# Designing a nanobody against a DUF2190 family protein

The target is a DUF2190 family protein from an unclassified Bradyrhizobium, possibly a single domain of it: MRSMLSKGRNLTVPAITTAVVGGQAVKYGSLFGIIEADTAVGDDAVLVRNGVFSDQPKDTAAAWTFGDVIYWDDTAKKFTKTATNNLRVGYAVAAALQADTMGTVVLGVDTV

The starting nanobody, numbered sequentially along its chain, is: QVQLQESGGGLVQPGGSLRLSCAASGDFSSDYLVGWYRQAPGHQRELVAVKLSEDKSGYTESVKGRFTISRDNARKMVYLQMNSLKPEDTAVYYCNAMPGYYGRRGAGPDNYWGQGTQVTVSS

The two are predicted to dock like this:
Amino acid sequence: MRSMLSKGRNLTVPAITTAVVGGQAVKYGSLFGIIEADTAVGDDAVLVRNGVFSDQPKDTAAAWTFGDVIYWDDTAKKFTKTATNNLRVGYAVAAALQADTMGTVVLGVDTV
Amino acid sequence: QVQLQESGGGLVQPGGSLRLSCAASGDFSSDYLVGWYRQAPGHQRELVAVKLSEDKSGYTESVKGRFTISRDNARKMVYLQMNSLKPEDTAVYYCNAMPGYYGRRGAGPDNYWGQGTQVTVSS
Repeated sequence: MRSMLSKGRNLTVPAITTAVVGGQAVKYGSLFGIIEADTAVGDDAVLVRNGVFSDQPKDTAAAWTFGDVIYWDDTAKKFTKTATNNLRVGYAVAAALQADTMGTVVLGVDTV
Repeated sequence: QVQLQESGGGLVQPGGSLRLSCAASGDFSSDYLVGWYRQAPGHQRELVAVKLSEDKSGYTESVKGRFTISRDNARKMVYLQMNSLKPEDTAVYYCNAMPGYYGRRGAGPDNYWGQGTQVTVSS
């Protein structure tokens, strides 16, 4: 994606050091988003920062209900309801059982 | 660009009803993800309802069965019908529109907010 078309929504992260796959959630420093397409080491990755994303990795600490505030645990590489030491990233937009390992989130809905 | 303007808020007694409206103008289209959020004094903004598709909507548990989100694409309107209102529903309500990835290329914000409309439920 051209950087002008991605202003504030999609970002280019140049020359990544670890390969990623499309649909994978990643945190690069303070930047968080979903990888647009499979990207090899040394290539530029495109980071999608908002939208509704299904099949995202969920921890098993708690069930989700619609509207729960969702955080990213960058150590476990999972979305979580646990706020402590985790980045607030969005909201759950579907229920998930405690034991479910995947969930659906809306990302990028934040400040005015 | 998209502009959103909410209306329909006000003071209502417990058990009453209100219908919030969100008028969209500009490049608003049916592929936008629309939703309602609210913020009470001393609290962070919370998700209330989202239109997930033409036939599917999601609601936070505290409003499920009482609130209904709908949209009229021809009139570029988003609505929140609020029934059986409770004092805990008191908040500023915000309309939000997030463009679909494919329908939005170029400069502009990641999503759009209205200015908000106050809903106050008290006896």

All structures and outcomes here are computational predictions, and none has been tested by experiment.

## Step 1: G58S

With G58S in CDR2, predicted binding is much weaker. Binder G58 only grazes target F66, yet serine there leaves no reliable pose. Glycine needs little room and adopts unusual backbone angles, and either property may matter here. The starting design remains the incumbent.

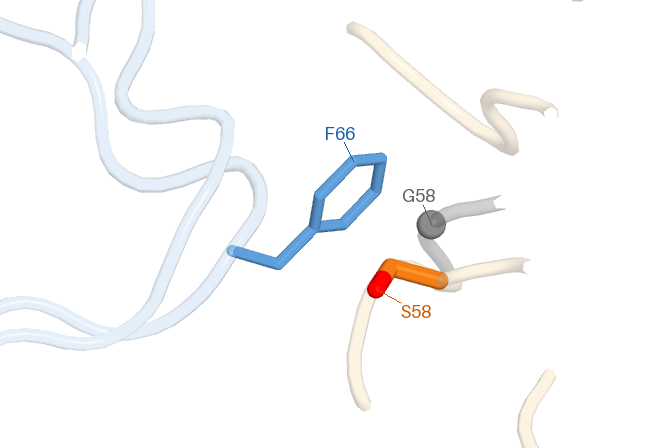
G58S beside target F66, with the old side chain in gray, the new one in orange and target residues in blue. Each close-up shows one of several predicted models, with close polar atoms joined by dashes; a bond that most other predictions lack is treated as absent in the text.

## Step 2: G58N and N111Q

Pairing G58N with N111Q in CDR3 ranks worse. In the incumbent, binder N111 hydrogen-bonds to the backbone of target G108, but the variant has no dependable pose. Losing G58 could account for this, although the pair cannot separate the two effects.

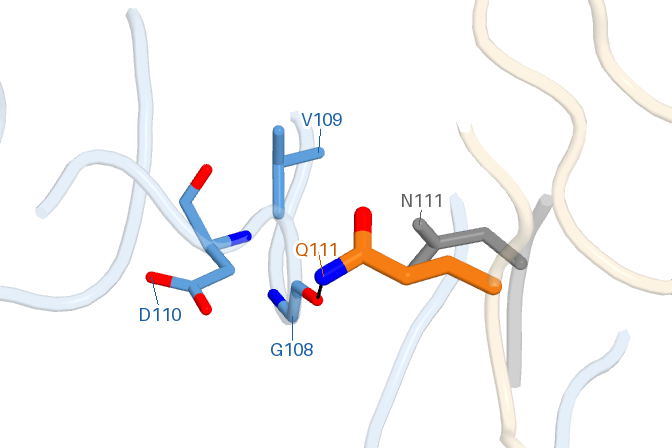
N111Q with target G108, V109 and D110.

## Step 3: G58L and M98I

G58L together with M98I ranks far worse, and the binder cannot be placed with confidence. The flexible M98 of CDR3 normally rests against target N50, G51 and V109. Branched isoleucine might fit less well, but the loss of G58 obscures its effect.

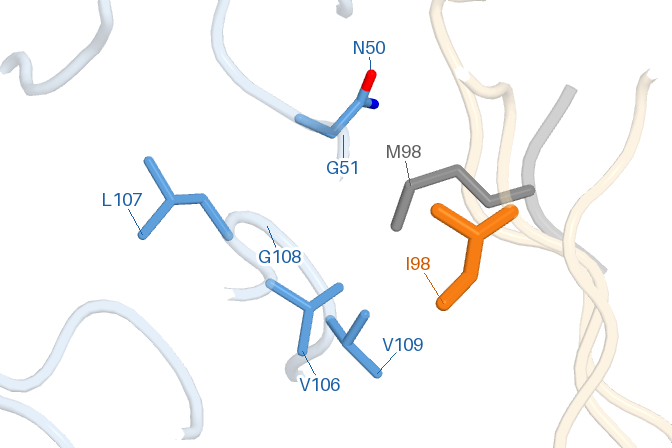
M98I laid onto the incumbent's pose, near target N50, G51, V106 and V109.

## Step 4: L33V and P109G

L33V in CDR1 and P109G in CDR3 make predicted binding much stronger. The smaller V33 still packs against target V52. Binder P109 had no consistent contact, whereas G109 lightly touches target G8 and N50.

The pose moves. Binder T60 now meets target F66, M98 reaches target V52, and P99 forms a backbone-to-backbone hydrogen bond with that valine. Meanwhile the framework gives up contacts: binder Y37 and R45 with target Y91, and binder Q44 with target R88.

Removing proline's rigid ring may let CDR3 settle along the target strand containing V52, but neither mutation is tested alone. Both carry forward in the new incumbent.

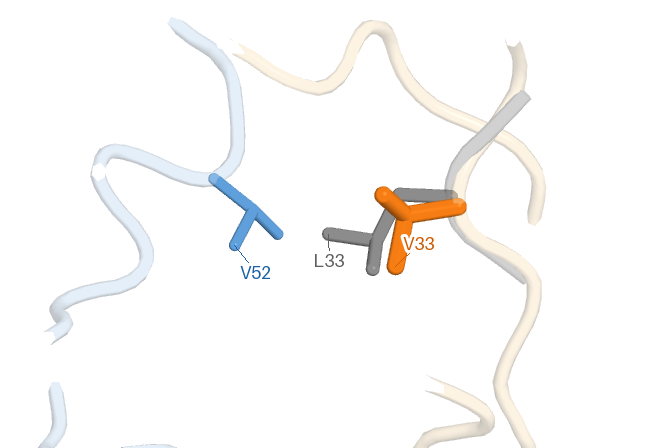
L33V at target V52, with the old binder laid onto the new pose.

## Step 5: N111Q

N111Q by itself leaves the ranking about the same. The longer amide keeps the hydrogen bond to the backbone of target G108. Binder M98 trades target V52 for N50, and binder D110 leaves target G8. Either amide seems acceptable, which points toward G58N as the problem in step 2, albeit in a different background. The incumbent keeps N111.

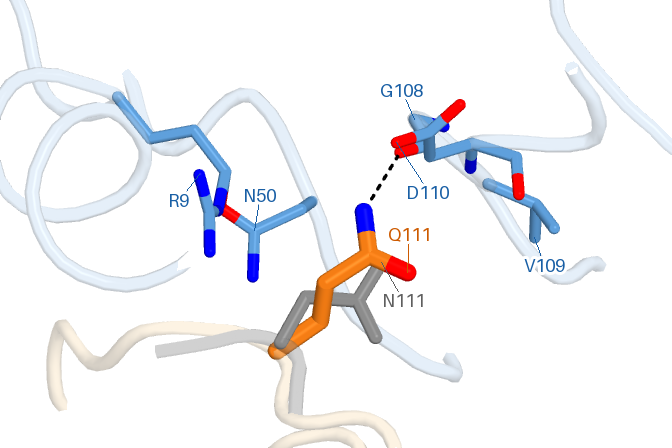
N111Q among target R9, N50, G108 and V109.

## Step 6: Y101D

Predicted binding is weaker after Y101D in CDR3. Binder Y101 lies against target V48, G51 and F53, while its backbone hydrogen-bonds to those of V52 and S54. Aspartate merely packs on target V52, and a short, charged side chain is probably a poor match for this largely nonpolar patch. The pose shifts, breaking binder T60's contact with target F66 and restoring the hydrogen bond from binder Q44 to target R88.

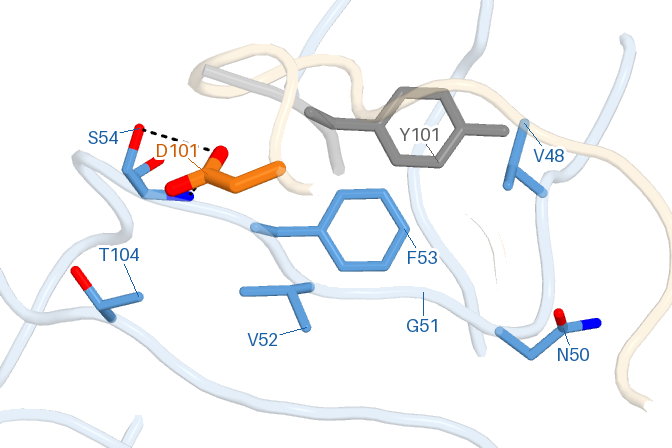
Y101D with target V48, G51, V52, F53 and S54.

## Step 7: P99F

The P99F variant ranks worse. Binder P99 sits against target G51 and makes a backbone hydrogen bond with V52, while phenylalanine finds no lasting contact. As the pose moves, binder V33, L52 and T60 lose their packing, and Q44 returns to target R88. Proline's compact, constrained shape may be what holds this part of CDR3 in place.

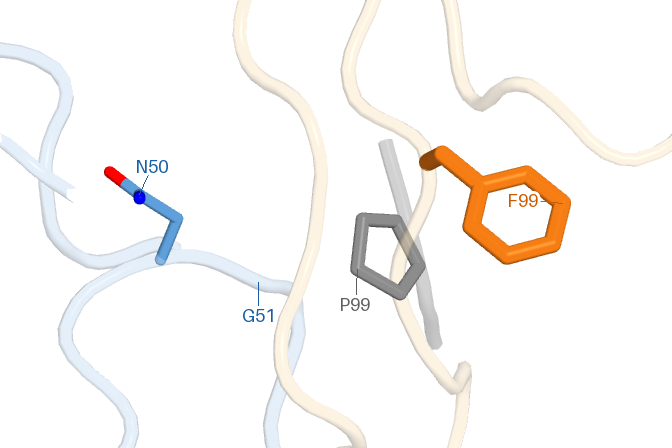
P99F near target N50 and G51.

## Step 8: Y101T and Y102T

Making both Y101T and Y102T weakens predicted binding. Binder T101 hydrogen-bonds to the backbone of target V52 but loses the packing on V48, G51 and F53. T102 only brushes target S54, where tyrosine had packed. The pose shifts, and binder P99 loses its backbone bond. Small polar side chains probably cover too little surface, though the blame cannot be divided between them.

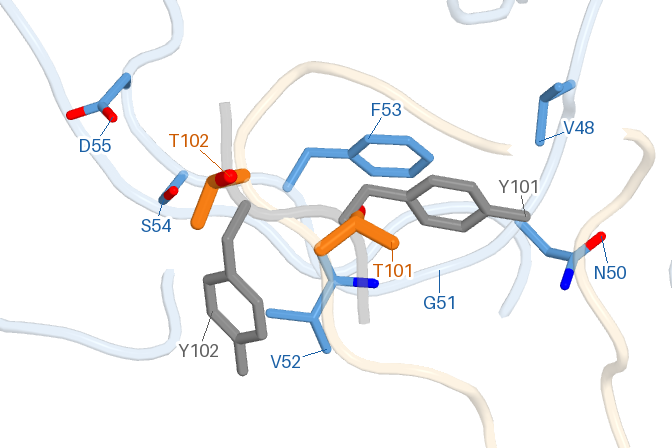
Y101T and Y102T along target V48 and G51 to D55.

## Step 9: L52S and G58R

L52S plus G58R, both in CDR2, ranks much worse and yields no trustworthy pose. Serine removes the leucine that packs against target V93, and arginine puts a large, charged group in place of the glycine beside target F66. Either could be responsible.

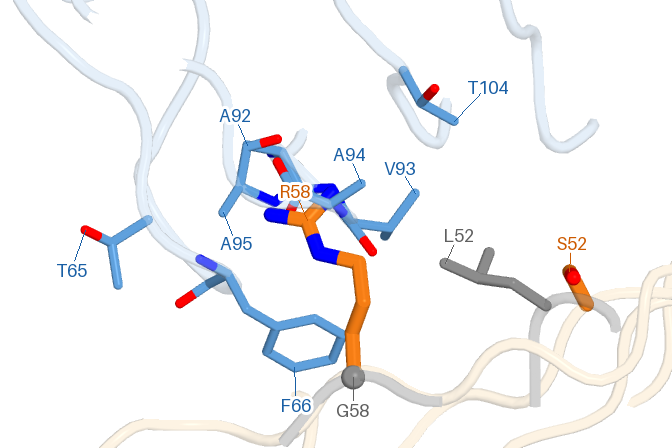
L52S and G58R laid onto the incumbent's pose, near target F66, V93 and A94.

## Step 10: Y59R and G109A

With Y59R in CDR2 and G109A, predicted binding is far weaker. Direct contacts hardly change: binder residue 59 still skims target F66, and residue 109 skims G8 and N50. Elsewhere, binder D110 leaves target G8, and the framework gains contacts with target R88, Y91 and V112. A need for glycine at 109 would agree with step 4, but neither step isolates it, and the contacts do not explain so large a drop.

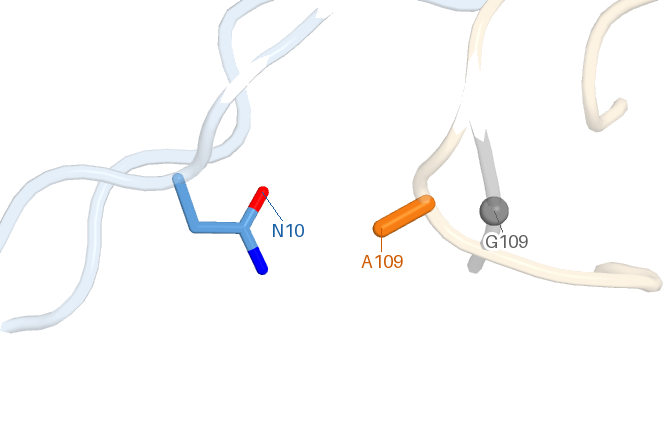
G109A near target N10.

## Step 11: G58W and R104W

The combination of G58W and R104W ranks far worse, with no reliable placement of the binder. In the incumbent, R104 of CDR3 lies on target V21 and G22 and hydrogen-bonds to the G22 backbone. Tryptophan lacks arginine's flexible reach, but replacing G58 may be enough to cause the result.

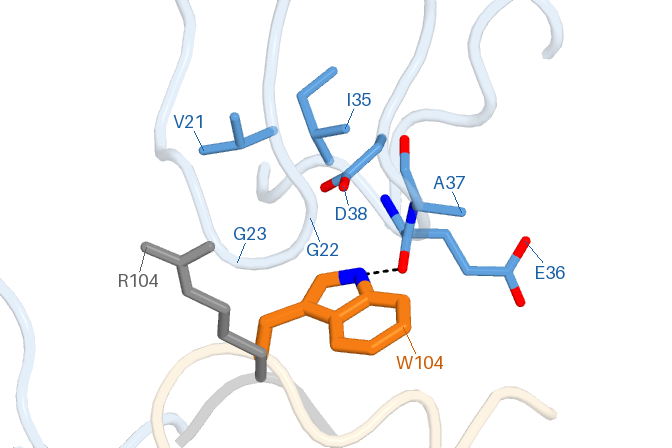
R104W near target V21, G22, G23 and D38.

## Step 12: G100S

G100S in CDR3 makes predicted binding much weaker. Glycine and serine alike make only glancing contact with target V52. The losses lie further along the loop, where binder R104 stops packing on target G22 and binder D110 on G8. These modest changes hardly explain the drop, and glycine may be needed for the loop's shape between P99 and Y101.

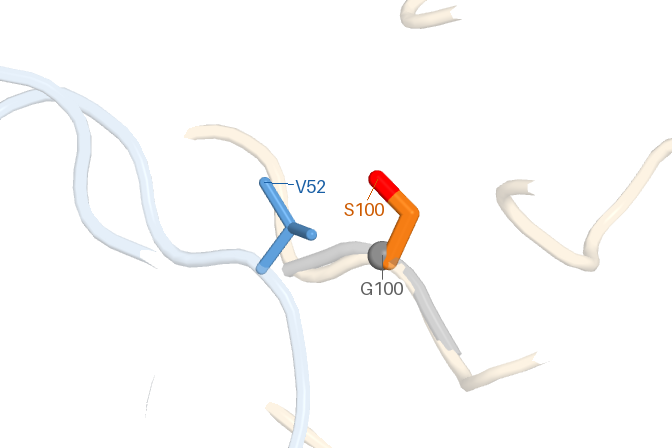
G100S beside target V52.

## Step 13: Y101E

Y101E ranks worse than the incumbent. Glutamate holds no stable contact, so both the packing and the backbone bonds of binder Y101 disappear. The pose shifts, taking binder M98 off target V52 and V109 and bringing Q44 back to target R88. As with aspartate, an acidic group appears unable to stand in for the ring.

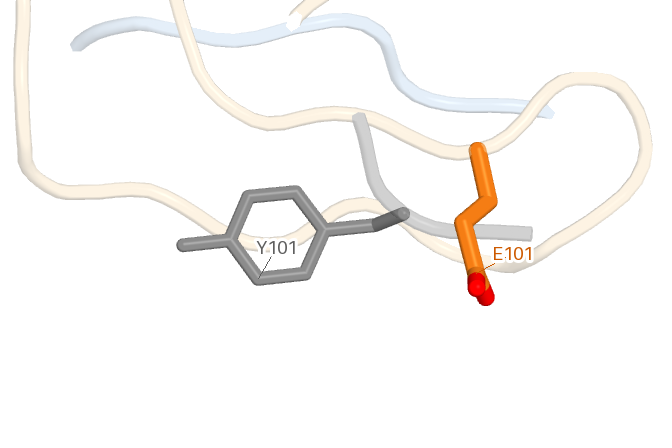
Y101E, with the old binder laid onto the new pose and no target residue close enough to draw.

## Step 14: L52R and K56N

Predicted binding is far weaker with L52R and K56N in CDR2, and no convincing pose emerges. Binder K56 had only a faint contact with target A94, whereas L52 packed against target V93. A charge at that hydrophobic contact is the likelier cause, although neither mutation is isolated.

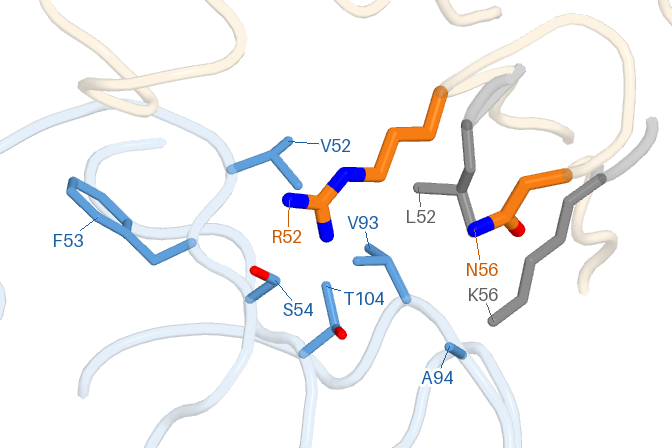
L52R and K56N laid onto the incumbent's pose, near target V52, V93, A94 and T104.

## Step 15: G58L and R104N

G58L with R104N ranks much worse, again without a dependable pose. Asparagine may be too short to reach the backbone of target G22 as binder R104 does. With G58 replaced as well, however, this step says little about position 104.

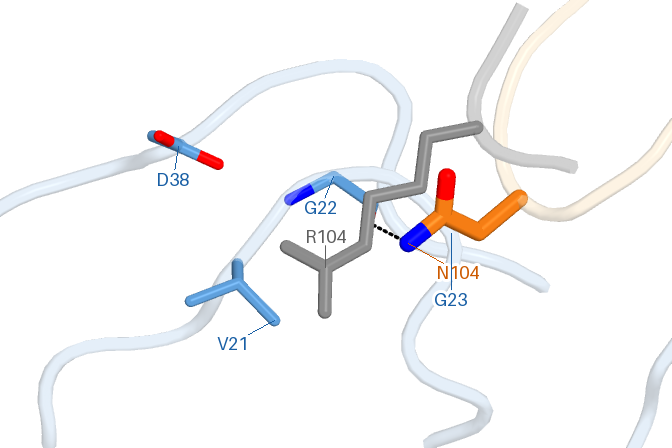
R104N near target V21, G22, G23 and D38.

## Step 16: Y102L

Y102L gives stronger predicted binding. Binder Y102 packed against target S54, and leucine keeps that contact while adding V52. Binder N111 also gains a hydrogen bond to target N50, although M98 lets go of target V52. A medium-sized aliphatic side chain seems to fit the valine better than the aromatic ring or the small threonine of step 8. Y102L joins L33V and P109G in the incumbent.

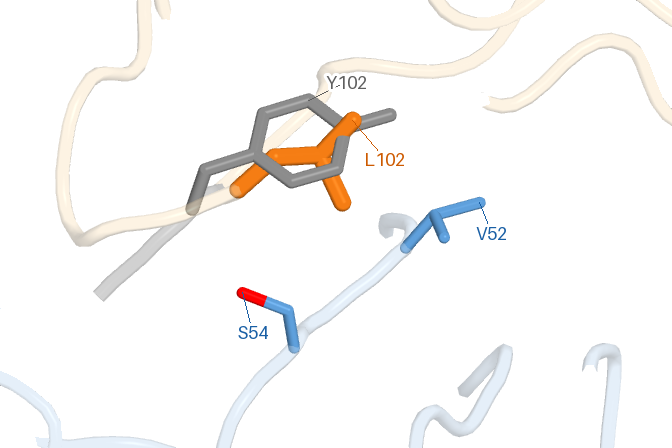
Y102L against target V52 and S54.

## Step 17: Y101F and G103A

Adding Y101F and G103A to the incumbent ranks far worse. Binder F101 retains the packing on target V48, G51 and F53 and the backbone bond to V52, but loses the one to S54. A103 also loses the backbone bond that G103 made to target S54. Binder L102 comes off target V52, and the framework regains contacts with target R88 and Y91.

A ring at 101 therefore does not guarantee that the loop stays seated. The missing hydroxyl, the added methyl or both could be responsible.

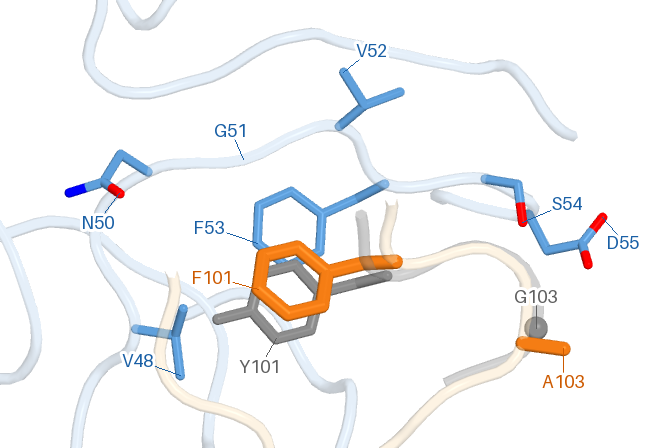
Y101F and G103A along target V48 and G51 to D55.

## Step 18: L52G and G58S

L52G alongside G58S leaves predicted binding much weaker and the pose unresolved. Binder position 52 no longer has a side chain to put against target V93. Serine also replaces the glycine that skims target F66 and V93, a mutation that was damaging alone in step 1.

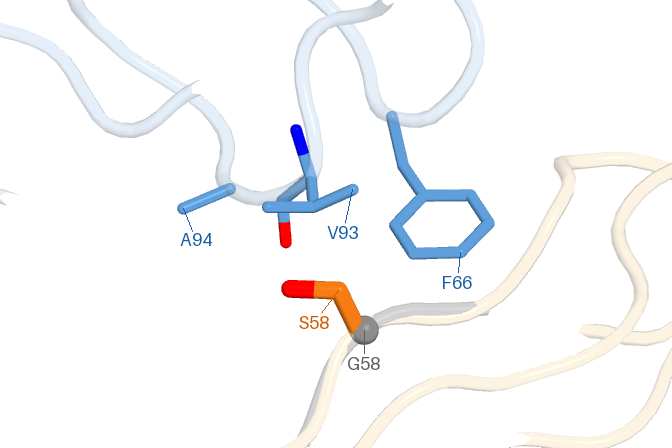
G58S laid onto the incumbent's pose, near target F66, V93 and A94.

## Step 19: L52F

L52F ranks far worse. Yet phenylalanine keeps the contact of binder L52 with target V93 and adds target V52 and T104, while binder M98 regains target V52. The contacts do not explain the result. The larger ring may fit awkwardly, a reminder that touching more of the target need not improve a design.

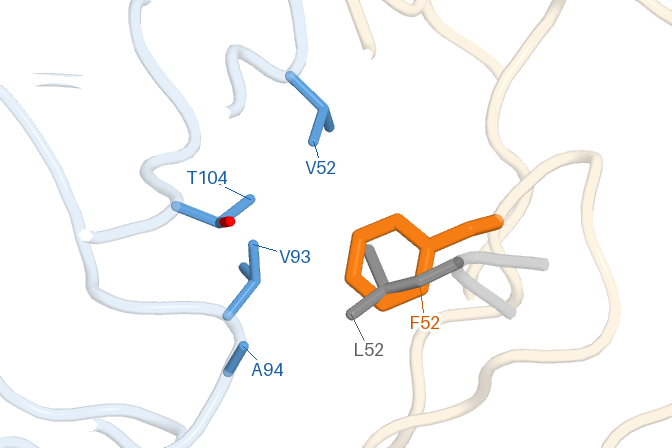
L52F among target V52, V93, A94 and T104.

## The final design

The best design carries L33V, P109G and Y102L. It ranks far better than the start, and its interface is predicted with moderate confidence.

Its sequence is: QVQLQESGGGLVQPGGSLRLSCAASGDFSSDYVVGWYRQAPGHQRELVAVKLSEDKSGYTESVKGRFTISRDNARKMVYLQMNSLKPEDTAVYYCNAMPGYLGRRGAGGDNYWGQGTQVTVSS

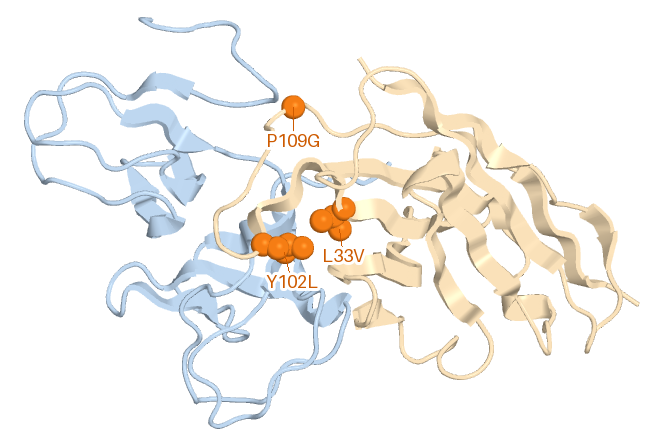
The final complex, with the target in pale blue, the binder in pale orange and the side chains that differ from the start as orange spheres.

## What this target wants from a binder

The predictions favor a CDR3 that lies along target G51 to S54, secured by backbone hydrogen bonds from binder P99, Y101 and G103. They prefer proline at 99, tyrosine at 101 over the V48, G51 and F53 patch, and leucine at 102 against V52 and S54. Glycine is favored at binder 100, and probably at 103 and 109, which change only alongside other mutations.

Nonpolar packing surrounds this core. Binder V33 meets target V52, L47, V50 and T60 cover target F66, and Y37, M98 and W113 meet target V109. Target V93 seems best served by leucine at binder 52. At the polar edge, binder D110 forms a salt bridge with target R9, and an amide at 111 bonds to the backbone of target G108. Several of these residues are never mutated, so their roles rest on the modelled structure alone.

The predictions argue against any side chain at binder 58, acidic or small polar residues at 101, and phenylalanine at 52 or 99. They also give no reason to pursue framework contacts with target R88 and Y91: the Q44–R88 hydrogen bond returns only in variants that rank worse, perhaps as a sign that CDR3 sits less well.